# Substitutions at the interface of a nanobody with TusD

The starting design was a nanobody that lay across a helix of the sulfurtransferase TusD and the neighboring strands and loops, using both its framework and its three complementarity-determining regions (CDRs).

Target sequence: MRFALMVTGPAYGTQQASSALQFAQAVLAEGHELSSVFFYREGVYNANQFTSPASDEYDLVRGWQALNETQGVELHICVAAALRRGVADETEAKRLGLSGANLQHGFTLSGLGALAQAALTCDRMVQF

Starting binder sequence: EVQLVESGGGLVQAGGSLRLSCVASGIINKRDIEAWYRQPPGNERDWVATIFDHDSSTADSVKGRFTVSRDNAKNTLYLQMNSLEPEDTATYYCWDIEGNIWGQGTLVTVSS

Here is the predicted structure of the unmutated complex.
Amino acid sequence: MRFALMVTGPAYGTQQASSALQFAQAVLAEGHELSSVFFYREGVYNANQFTSPASDEYDLVRGWQALNETQGVELHICVAAALRRGVADETEAKRLGLSGANLQHGFTLSGLGALAQAALTCDRMVQF
Amino acid sequence: EVQLVESGGGLVQAGGSLRLSCVASGIINKRDIEAWYRQPPGNERDWVATIFDHDSSTADSVKGRFTVSRDNAKNTLYLQMNSLEPEDTATYYCWDIEGNIWGQGTLVTVSS
């Protein structure tokens, strides 16, 4: 079964993102496909490389990055939501005249069209 | 249970306009990401337009001709289609992320 996930919650402060990552790991461990995870609203904070959790906290930002690197899961960040919340890649940072980019490696800023395409190709979409 | 119902399709001459509506029934607490898709005869379903909060985006093939909007008070998603071309002939579907649900579609036929 092919899954796509939608994540609306920030990396910390709620259980939404941690539950989503646990679900993603479980889906892949059970032999299902997870082609993409889409982050919107506060979910875009999962891609902020400047996130520095306490030493006894799970590092969700790097947990997501590891999922992309080891399993090939695409991590799409809604570009409008990200820029509104101060998350930018190099391209957008230069275009906007920002002092630097903070998008974590393994994530991609994406337009709404990419999100819309996932709805056409997945069997199940799960929102956190 | 939530249902989406598209309407407003029909036969129109090239250069004409149509406005499609998509009404949601049932419990959708907050409409969020919603989109229009179309399936031309004998082809796969393609993305047309997406609305997210007060942002929107449209496919390049319809940019400048189609506009997505919604009226939350009426619980209705709209697609305004202007300068229609025969290539716009398709069944048009709406989609809502909250329930990951689709409508049954409304047929638009653009004659030359």

All structures and effects on binding described here were computed, and none was checked by experiment. Residues are numbered sequentially along each chain, without an antibody numbering scheme.

Binder residues Tyr37, Arg45, Trp47, Thr50 and Trp95 lined the target helix running from Leu112 to Leu120, while CDR3 covered target Met125. At the edge of this largely hydrophobic patch, binder Asp32 and Asp55 formed salt bridges with target Arg41 and Arg84, respectively. Each mutant was made from, and compared with, the best design so far, called the reference.

## Aspartate 53 to glutamate

Changing aspartate 53 to glutamate was predicted to leave binding about the same, and the reference was retained. Neither acid made a lasting target contact from this CDR2 position, although binder Lys30 came to rest against target Arg41.

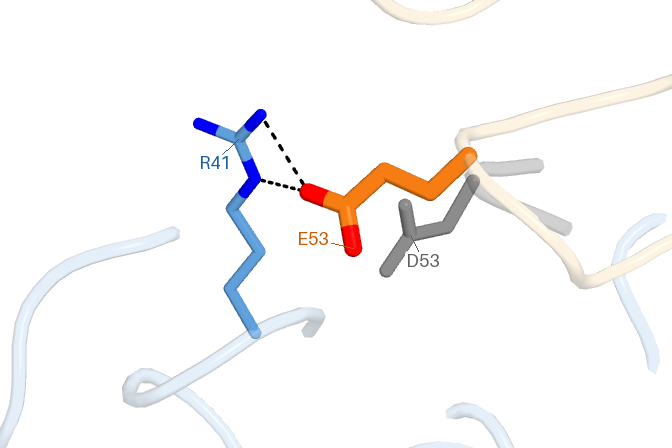
Aspartate 53 to glutamate near target Arg41, with the old side chain gray, the new one orange and the target's residues blue. The close-ups each come from a single predicted structure, whose polar contacts are dashed; some don't hold up in repeat predictions, and the text doesn't count them.

## Threonine 50 to isoleucine

Threonine 50 to isoleucine was modeled as strongly stabilizing for binding, and this mutant became the reference. In CDR2, threonine had touched only target Leu112, whereas isoleucine also reached Leu115 and Ala116. Isoleucine keeps threonine's branched shape but is larger and lacks the hydroxyl, which probably suited this nonpolar face of the helix.

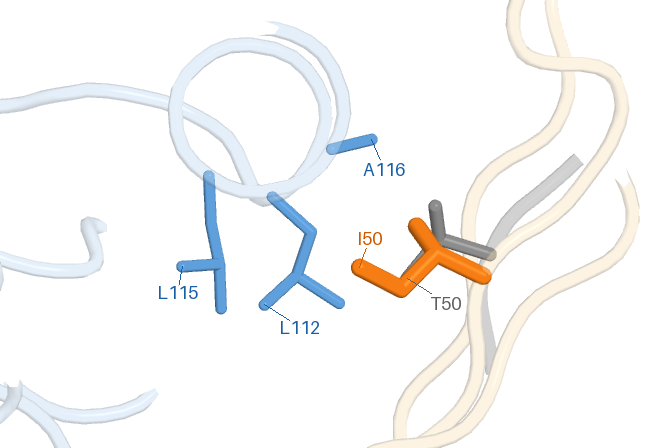
Threonine 50 to isoleucine, with target Leu112, Leu115 and Ala116.

## Aspartate 55 to asparagine

According to the model, aspartate 55 to asparagine lowered affinity, so it was discarded. The salt bridge to target Arg84 gave way to glancing contacts with Ala80 and Leu112. Because asparagine is similar in size but neutral, the missing charge was the likely cause.

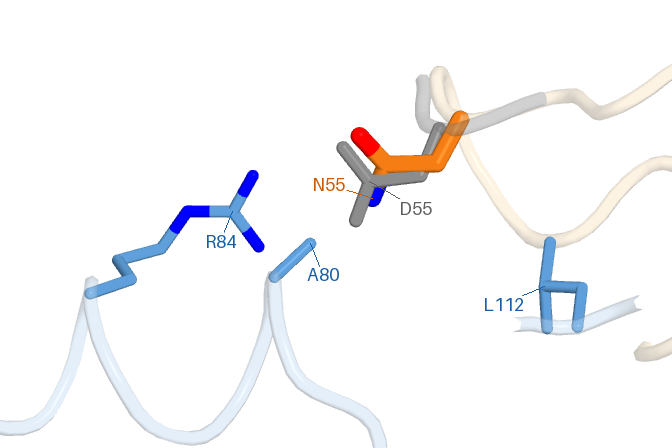
Aspartate 55 to asparagine, with target Ala80, Arg84 and Leu112.

## Aspartate 55 to glycine

With aspartate 55 changed to glycine, predicted binding deteriorated sharply. No stable contact replaced the bridge to target Arg84, and binder Ile50 lost touch with target Leu115. Glycine's flexibility may have compounded the loss of charge by loosening CDR2.

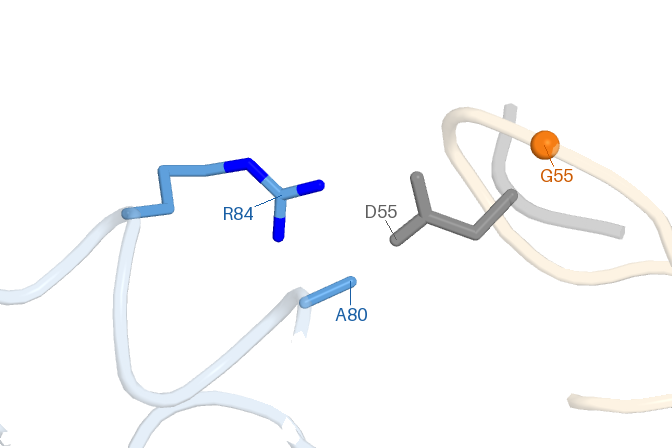
Aspartate 55 to glycine, with target Ala80 and Arg84.

## Aspartate 55 to alanine

Between the aspartate 55 to alanine mutant and the reference, the better predicted binder was the reference. Alanine's methyl group only grazed target Leu112 and could not pair with Arg84, again suggesting that the charge mattered.

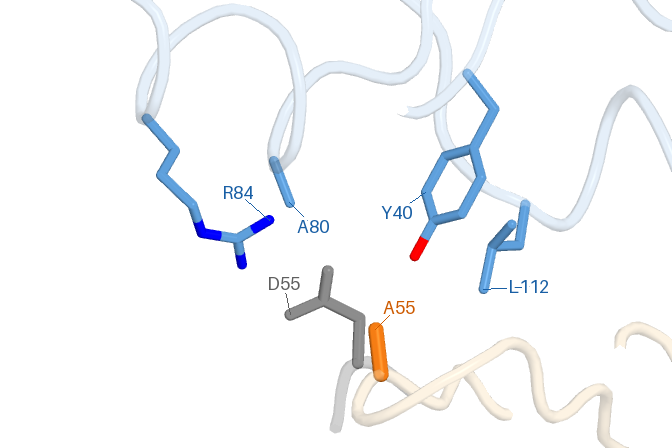
Aspartate 55 to alanine, with target Tyr40, Ala80, Arg84 and Leu112.

## Arginine 31 to lysine, isoleucine 33 to serine and serine 57 to phenylalanine

Together, arginine 31 to lysine, isoleucine 33 to serine and serine 57 to phenylalanine were predicted to give a far poorer binder. In the reference, Arg31 had no persistent partner, Ile33 lay against target Leu115, and Ser57 brushed target Leu112. The mutant could not be placed reliably on TusD, so its contacts offered no explanation.

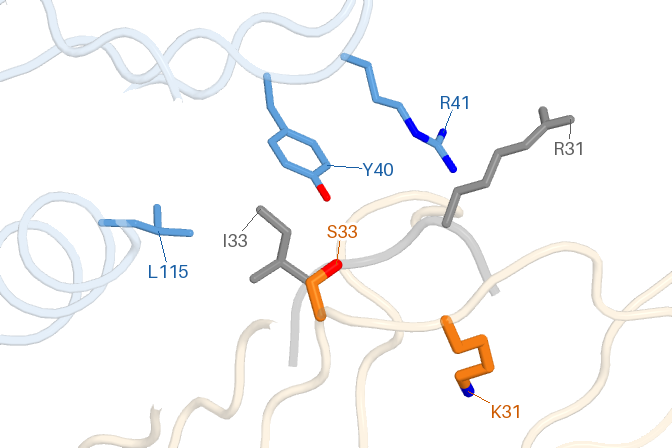
Isoleucine 33 to serine and arginine 31 to lysine, with target Tyr40, Arg41 and Leu115.

## Lysine 30 to asparagine, isoleucine 33 to methionine and aspartate 53 to lysine

The combination of lysine 30 to asparagine, isoleucine 33 to methionine and aspartate 53 to lysine was computed to be strongly destabilizing for binding. Asn30 gained a hydrogen bond to target Arg41, and Met33 kept the contact with target Leu115 while adding Tyr40. However, binder Asp53 formed a salt bridge with Arg41 in the current reference, and Lys53 found no partner. Reversing that charge may have outweighed the gains, though its effect was not isolated.

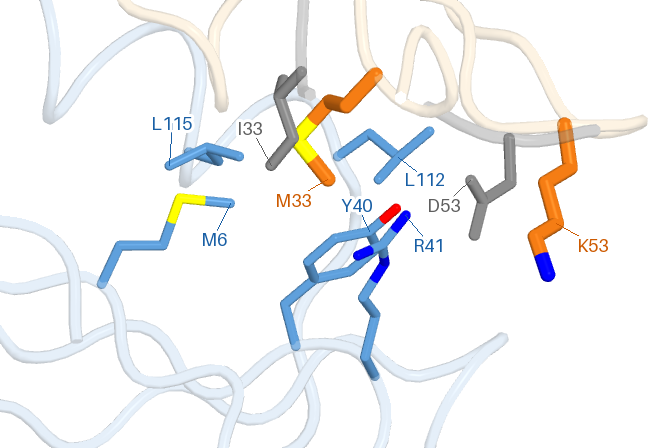
Isoleucine 33 to methionine and aspartate 53 to lysine, with target residues including Tyr40, Arg41 and Leu115.

## Serine 57 to tyrosine

In the model, serine 57 to tyrosine reduced affinity. Serine had scarcely reached target Leu112, while tyrosine lay against both Gly111 and Leu112. The added contact did not help, perhaps because a bulky ring fitted awkwardly at the start of the helix.

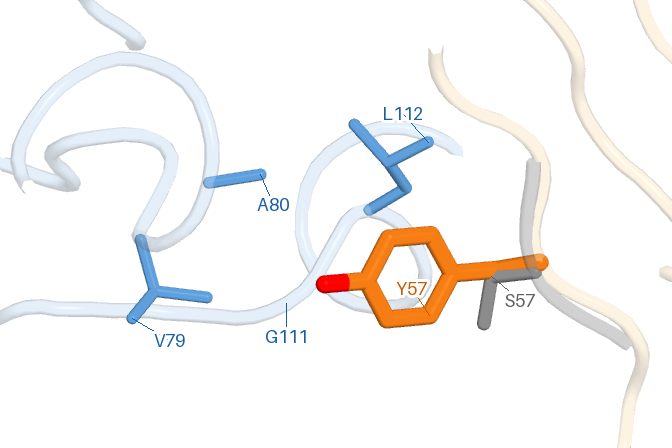
Serine 57 to tyrosine, with target Val79, Ala80, Gly111 and Leu112.

## Aspartate 55 to methionine

After aspartate 55 was changed to methionine, predicted binding weakened. Methionine settled against target Ala80, but this nonpolar contact apparently could not make up for the salt bridge to Arg84.

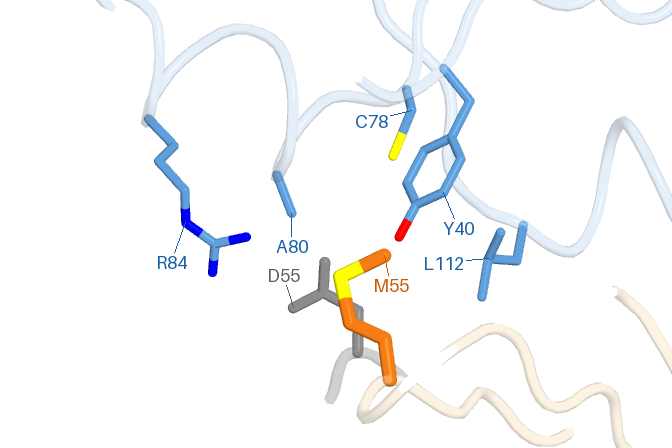
Aspartate 55 to methionine, with target residues including Ala80 and Arg84.

## Isoleucine 33 to threonine

Of the isoleucine 33 to threonine mutant and the reference, neither was predicted to bind clearly better, so isoleucine stayed. Packing against target Leu115 dwindled to light contact with Met6 and Leu115, suggesting that it had contributed little.

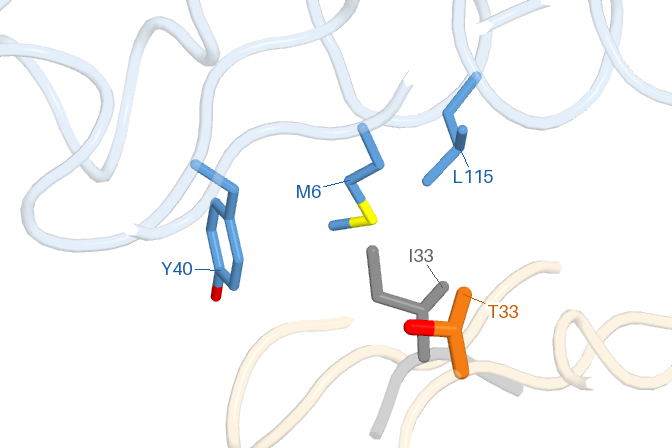
Isoleucine 33 to threonine, with target Met6, Tyr40 and Leu115.

## Serine 57 to tryptophan

Serine 57 to tryptophan was predicted to make a poorer binder. The large ring covered target Ala80, Gly111 and Leu112, far more than serine had, but binder Ile50 lost its contact with target Leu115. As with tyrosine, bulk here may have disturbed the surrounding fit.

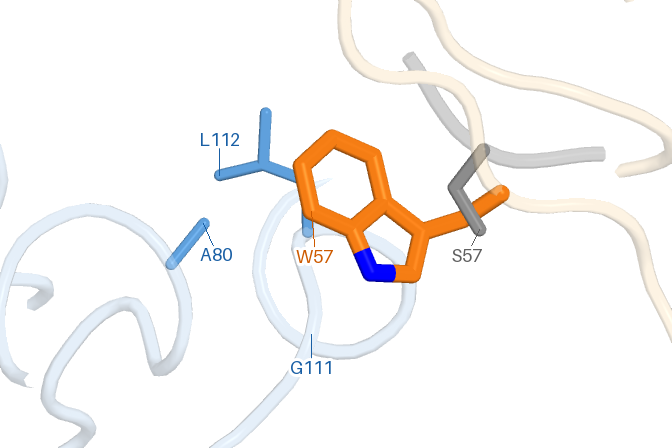
Serine 57 to tryptophan, with target Ala80, Gly111 and Leu112.

## Glutamate 98 to methionine

Glutamate 98 to methionine was modeled as stabilizing for binding and joined Ile50 in the reference. Glutamate had made no consistent contact from CDR3, whereas methionine lay against target strand residues Met6, Met125, Val126 and Gln127. A flexible, uncharged side chain could probably cover this surface without the cost of burying a carboxylate. Packing along the target helix also shifted, with binder Phe52, Trp95 and Ile97 gaining contacts and Tyr37 and Arg45 losing some.

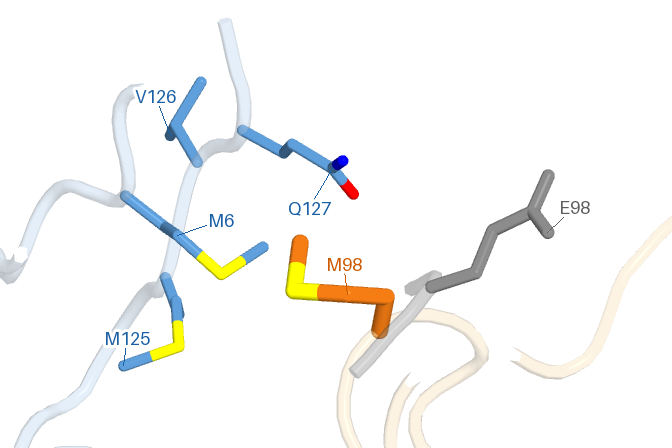
Glutamate 98 to methionine, with target Met6, Met125, Val126 and Gln127.

## Arginine 31 to aspartate

According to the model, arginine 31 to aspartate hardly altered affinity, and the reference stood. Unlike arginine, Asp31 formed a salt bridge with target Arg41, but binder Asp32 lost its own. One bridge seemed simply to replace another.

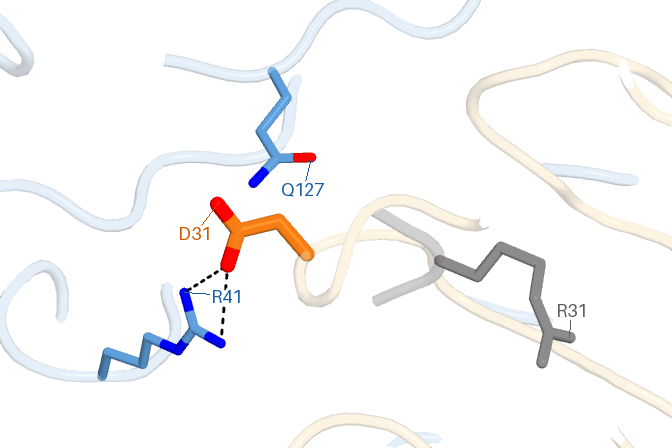
Arginine 31 to aspartate, with the old binder superposed on the new pose beside target Arg41 and Gln127.

## Asparagine 100 to lysine

With asparagine 100 changed to lysine, predicted binding remained comparable, leaving the reference unchanged. Asparagine had no lasting contact in the reference, while lysine donated hydrogen bonds to the backbone of target Ala119 and Cys122. These may only have repaid the cost of ordering and desolvating a long, charged side chain.

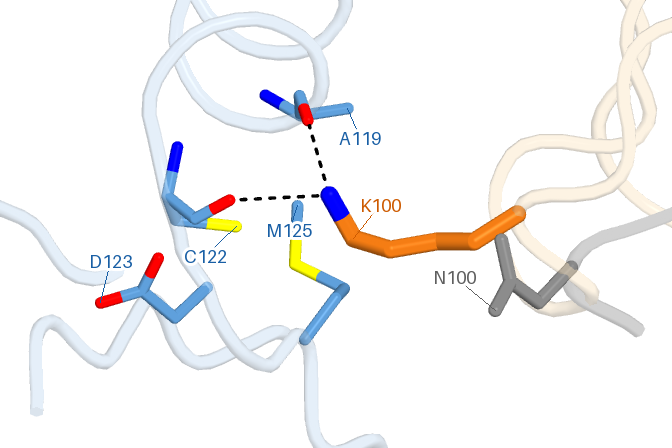
Asparagine 100 to lysine, with target Ala119, Cys122, Asp123 and Met125.

## Isoleucine 50 to methionine

Between the isoleucine 50 to methionine mutant and the reference, the prediction favored the reference. Both side chains contacted target Leu112, Leu115 and Ala116, although binder Ile33 lost Leu115 in the mutant. The contacts explained little, but the stiffer isoleucine may have fitted more snugly.

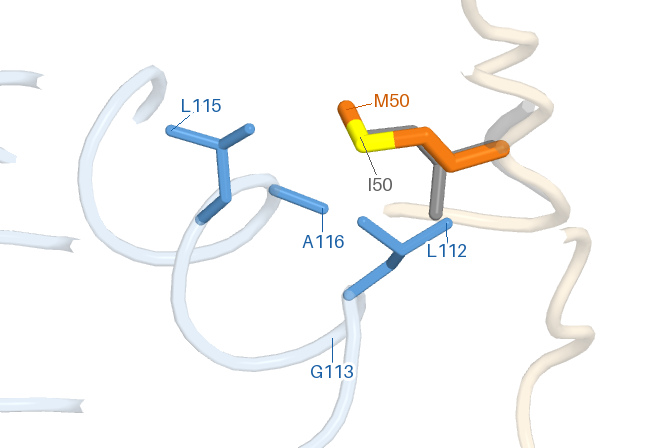
Isoleucine 50 to methionine, with target Leu112, Gly113, Leu115 and Ala116.

## Isoleucine 50 to tyrosine

Isoleucine 50 to tyrosine was predicted to yield a much poorer binder. Whereas isoleucine had nestled against the target helix, the mutant had no dependable bound arrangement. Its ring was plausibly too large for the space.

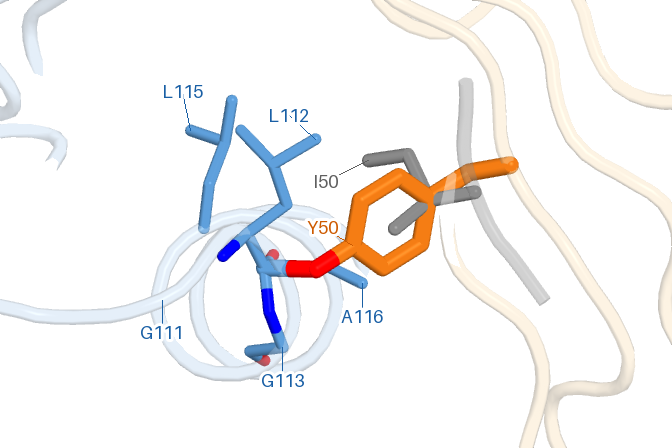
Isoleucine 50 to tyrosine, with target residues including Leu112, Leu115 and Ala116.

## Arginine 31 to aspartate, serine 57 to aspartate and asparagine 100 to lysine

Arginine 31 to aspartate, serine 57 to aspartate and asparagine 100 to lysine were together computed to stabilize binding, and all three entered the reference. Asp31 again took over the bridge to target Arg41, and Lys100 again bonded to the backbone of target Ala119 and Cys122. Where serine had only skimmed target Leu112 and Gly113, Asp57 packed against both and accepted hydrogen bonds from their backbone.

A short carboxylate suits the free amide groups at the start of a helix. The other two substitutions had each been neutral alone, but Asp57 was never tested singly, so the gain could be assigned only to the combination.

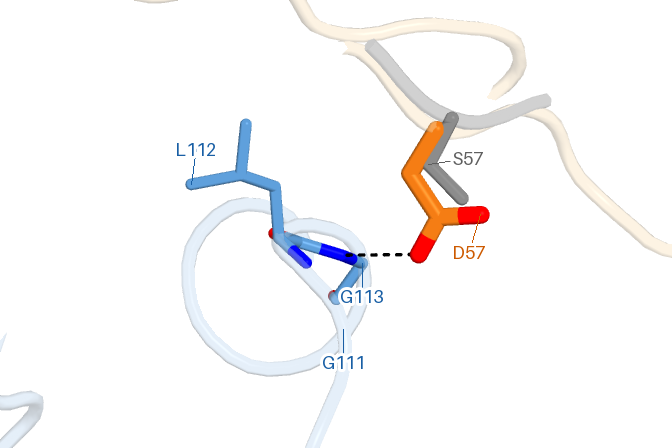
Serine 57 to aspartate, with target Gly111, Leu112 and Gly113.

## Aspartate 31 to valine, aspartate 55 to phenylalanine and aspartate 57 to arginine

In the model, combining aspartate 31 to valine, aspartate 55 to phenylalanine and aspartate 57 to arginine greatly lowered affinity, and the mutant was discarded. Val31 lost the bridge to target Arg41, Phe55 lay against target Ala80 and Arg84 without pairing charges, and Arg57 traded the backbone hydrogen bonds for faint contact with target Gly111 and Leu112. Losing these polar interactions together probably accounted for the decline.

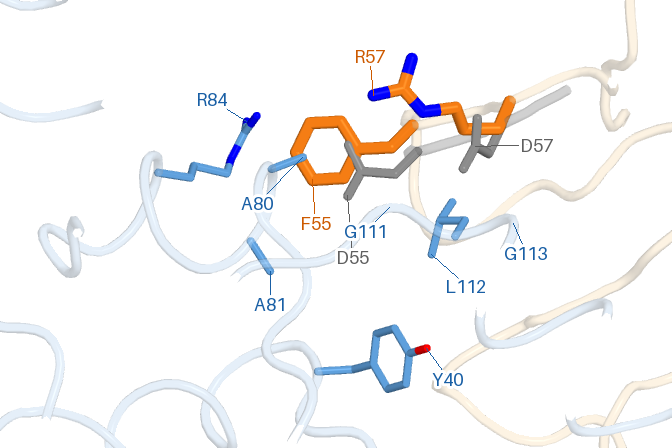
Aspartate 55 to phenylalanine and aspartate 57 to arginine, with target residues including Ala80, Arg84, Gly111 and Leu112.

## The resulting design

The best design carried arginine 31 to aspartate, threonine 50 to isoleucine, serine 57 to aspartate, glutamate 98 to methionine and asparagine 100 to lysine. It was predicted to bind far better than the start, and its interface was modeled with confidence.

Final binder sequence: EVQLVESGGGLVQAGGSLRLSCVASGIINKDDIEAWYRQPPGNERDWVAIIFDHDSDTADSVKGRFTVSRDNAKNTLYLQMNSLEPEDTATYYCWDIMGKIWGQGTLVTVSS

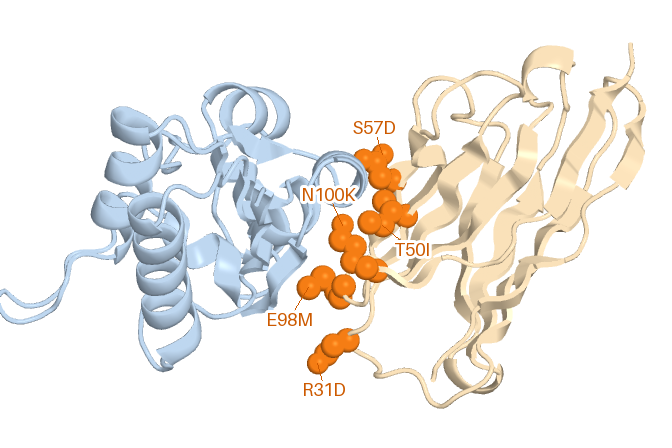
The whole final complex, with TusD pale blue, the binder pale orange and the side chains that differ from the start as orange spheres.

## What TusD wants from a binder

The predictions favored a hydrophobic center, with a branched, medium-sized isoleucine at binder position 50 against the target helix and methionine at 98 along the target strand from Met125 to Gln127. Binder Tyr37, Trp47, Phe52, Trp95, Ile97 and Trp102 supplied further packing, though none was varied.

Around that center, they favored acidic binder residues: Asp55 facing target Arg84, Asp53 and either Asp31 or Asp32 facing target Arg41, and Asp57 at the start of the helix. Asp31, Asp57 and the backbone-binding Lys100 showed a predicted benefit only as a set.

The models disfavored removing the charge at position 55, placing aromatic rings at 57, and replacing Ile50 with methionine or tyrosine. Additional contacts alone were no guarantee of better predicted binding.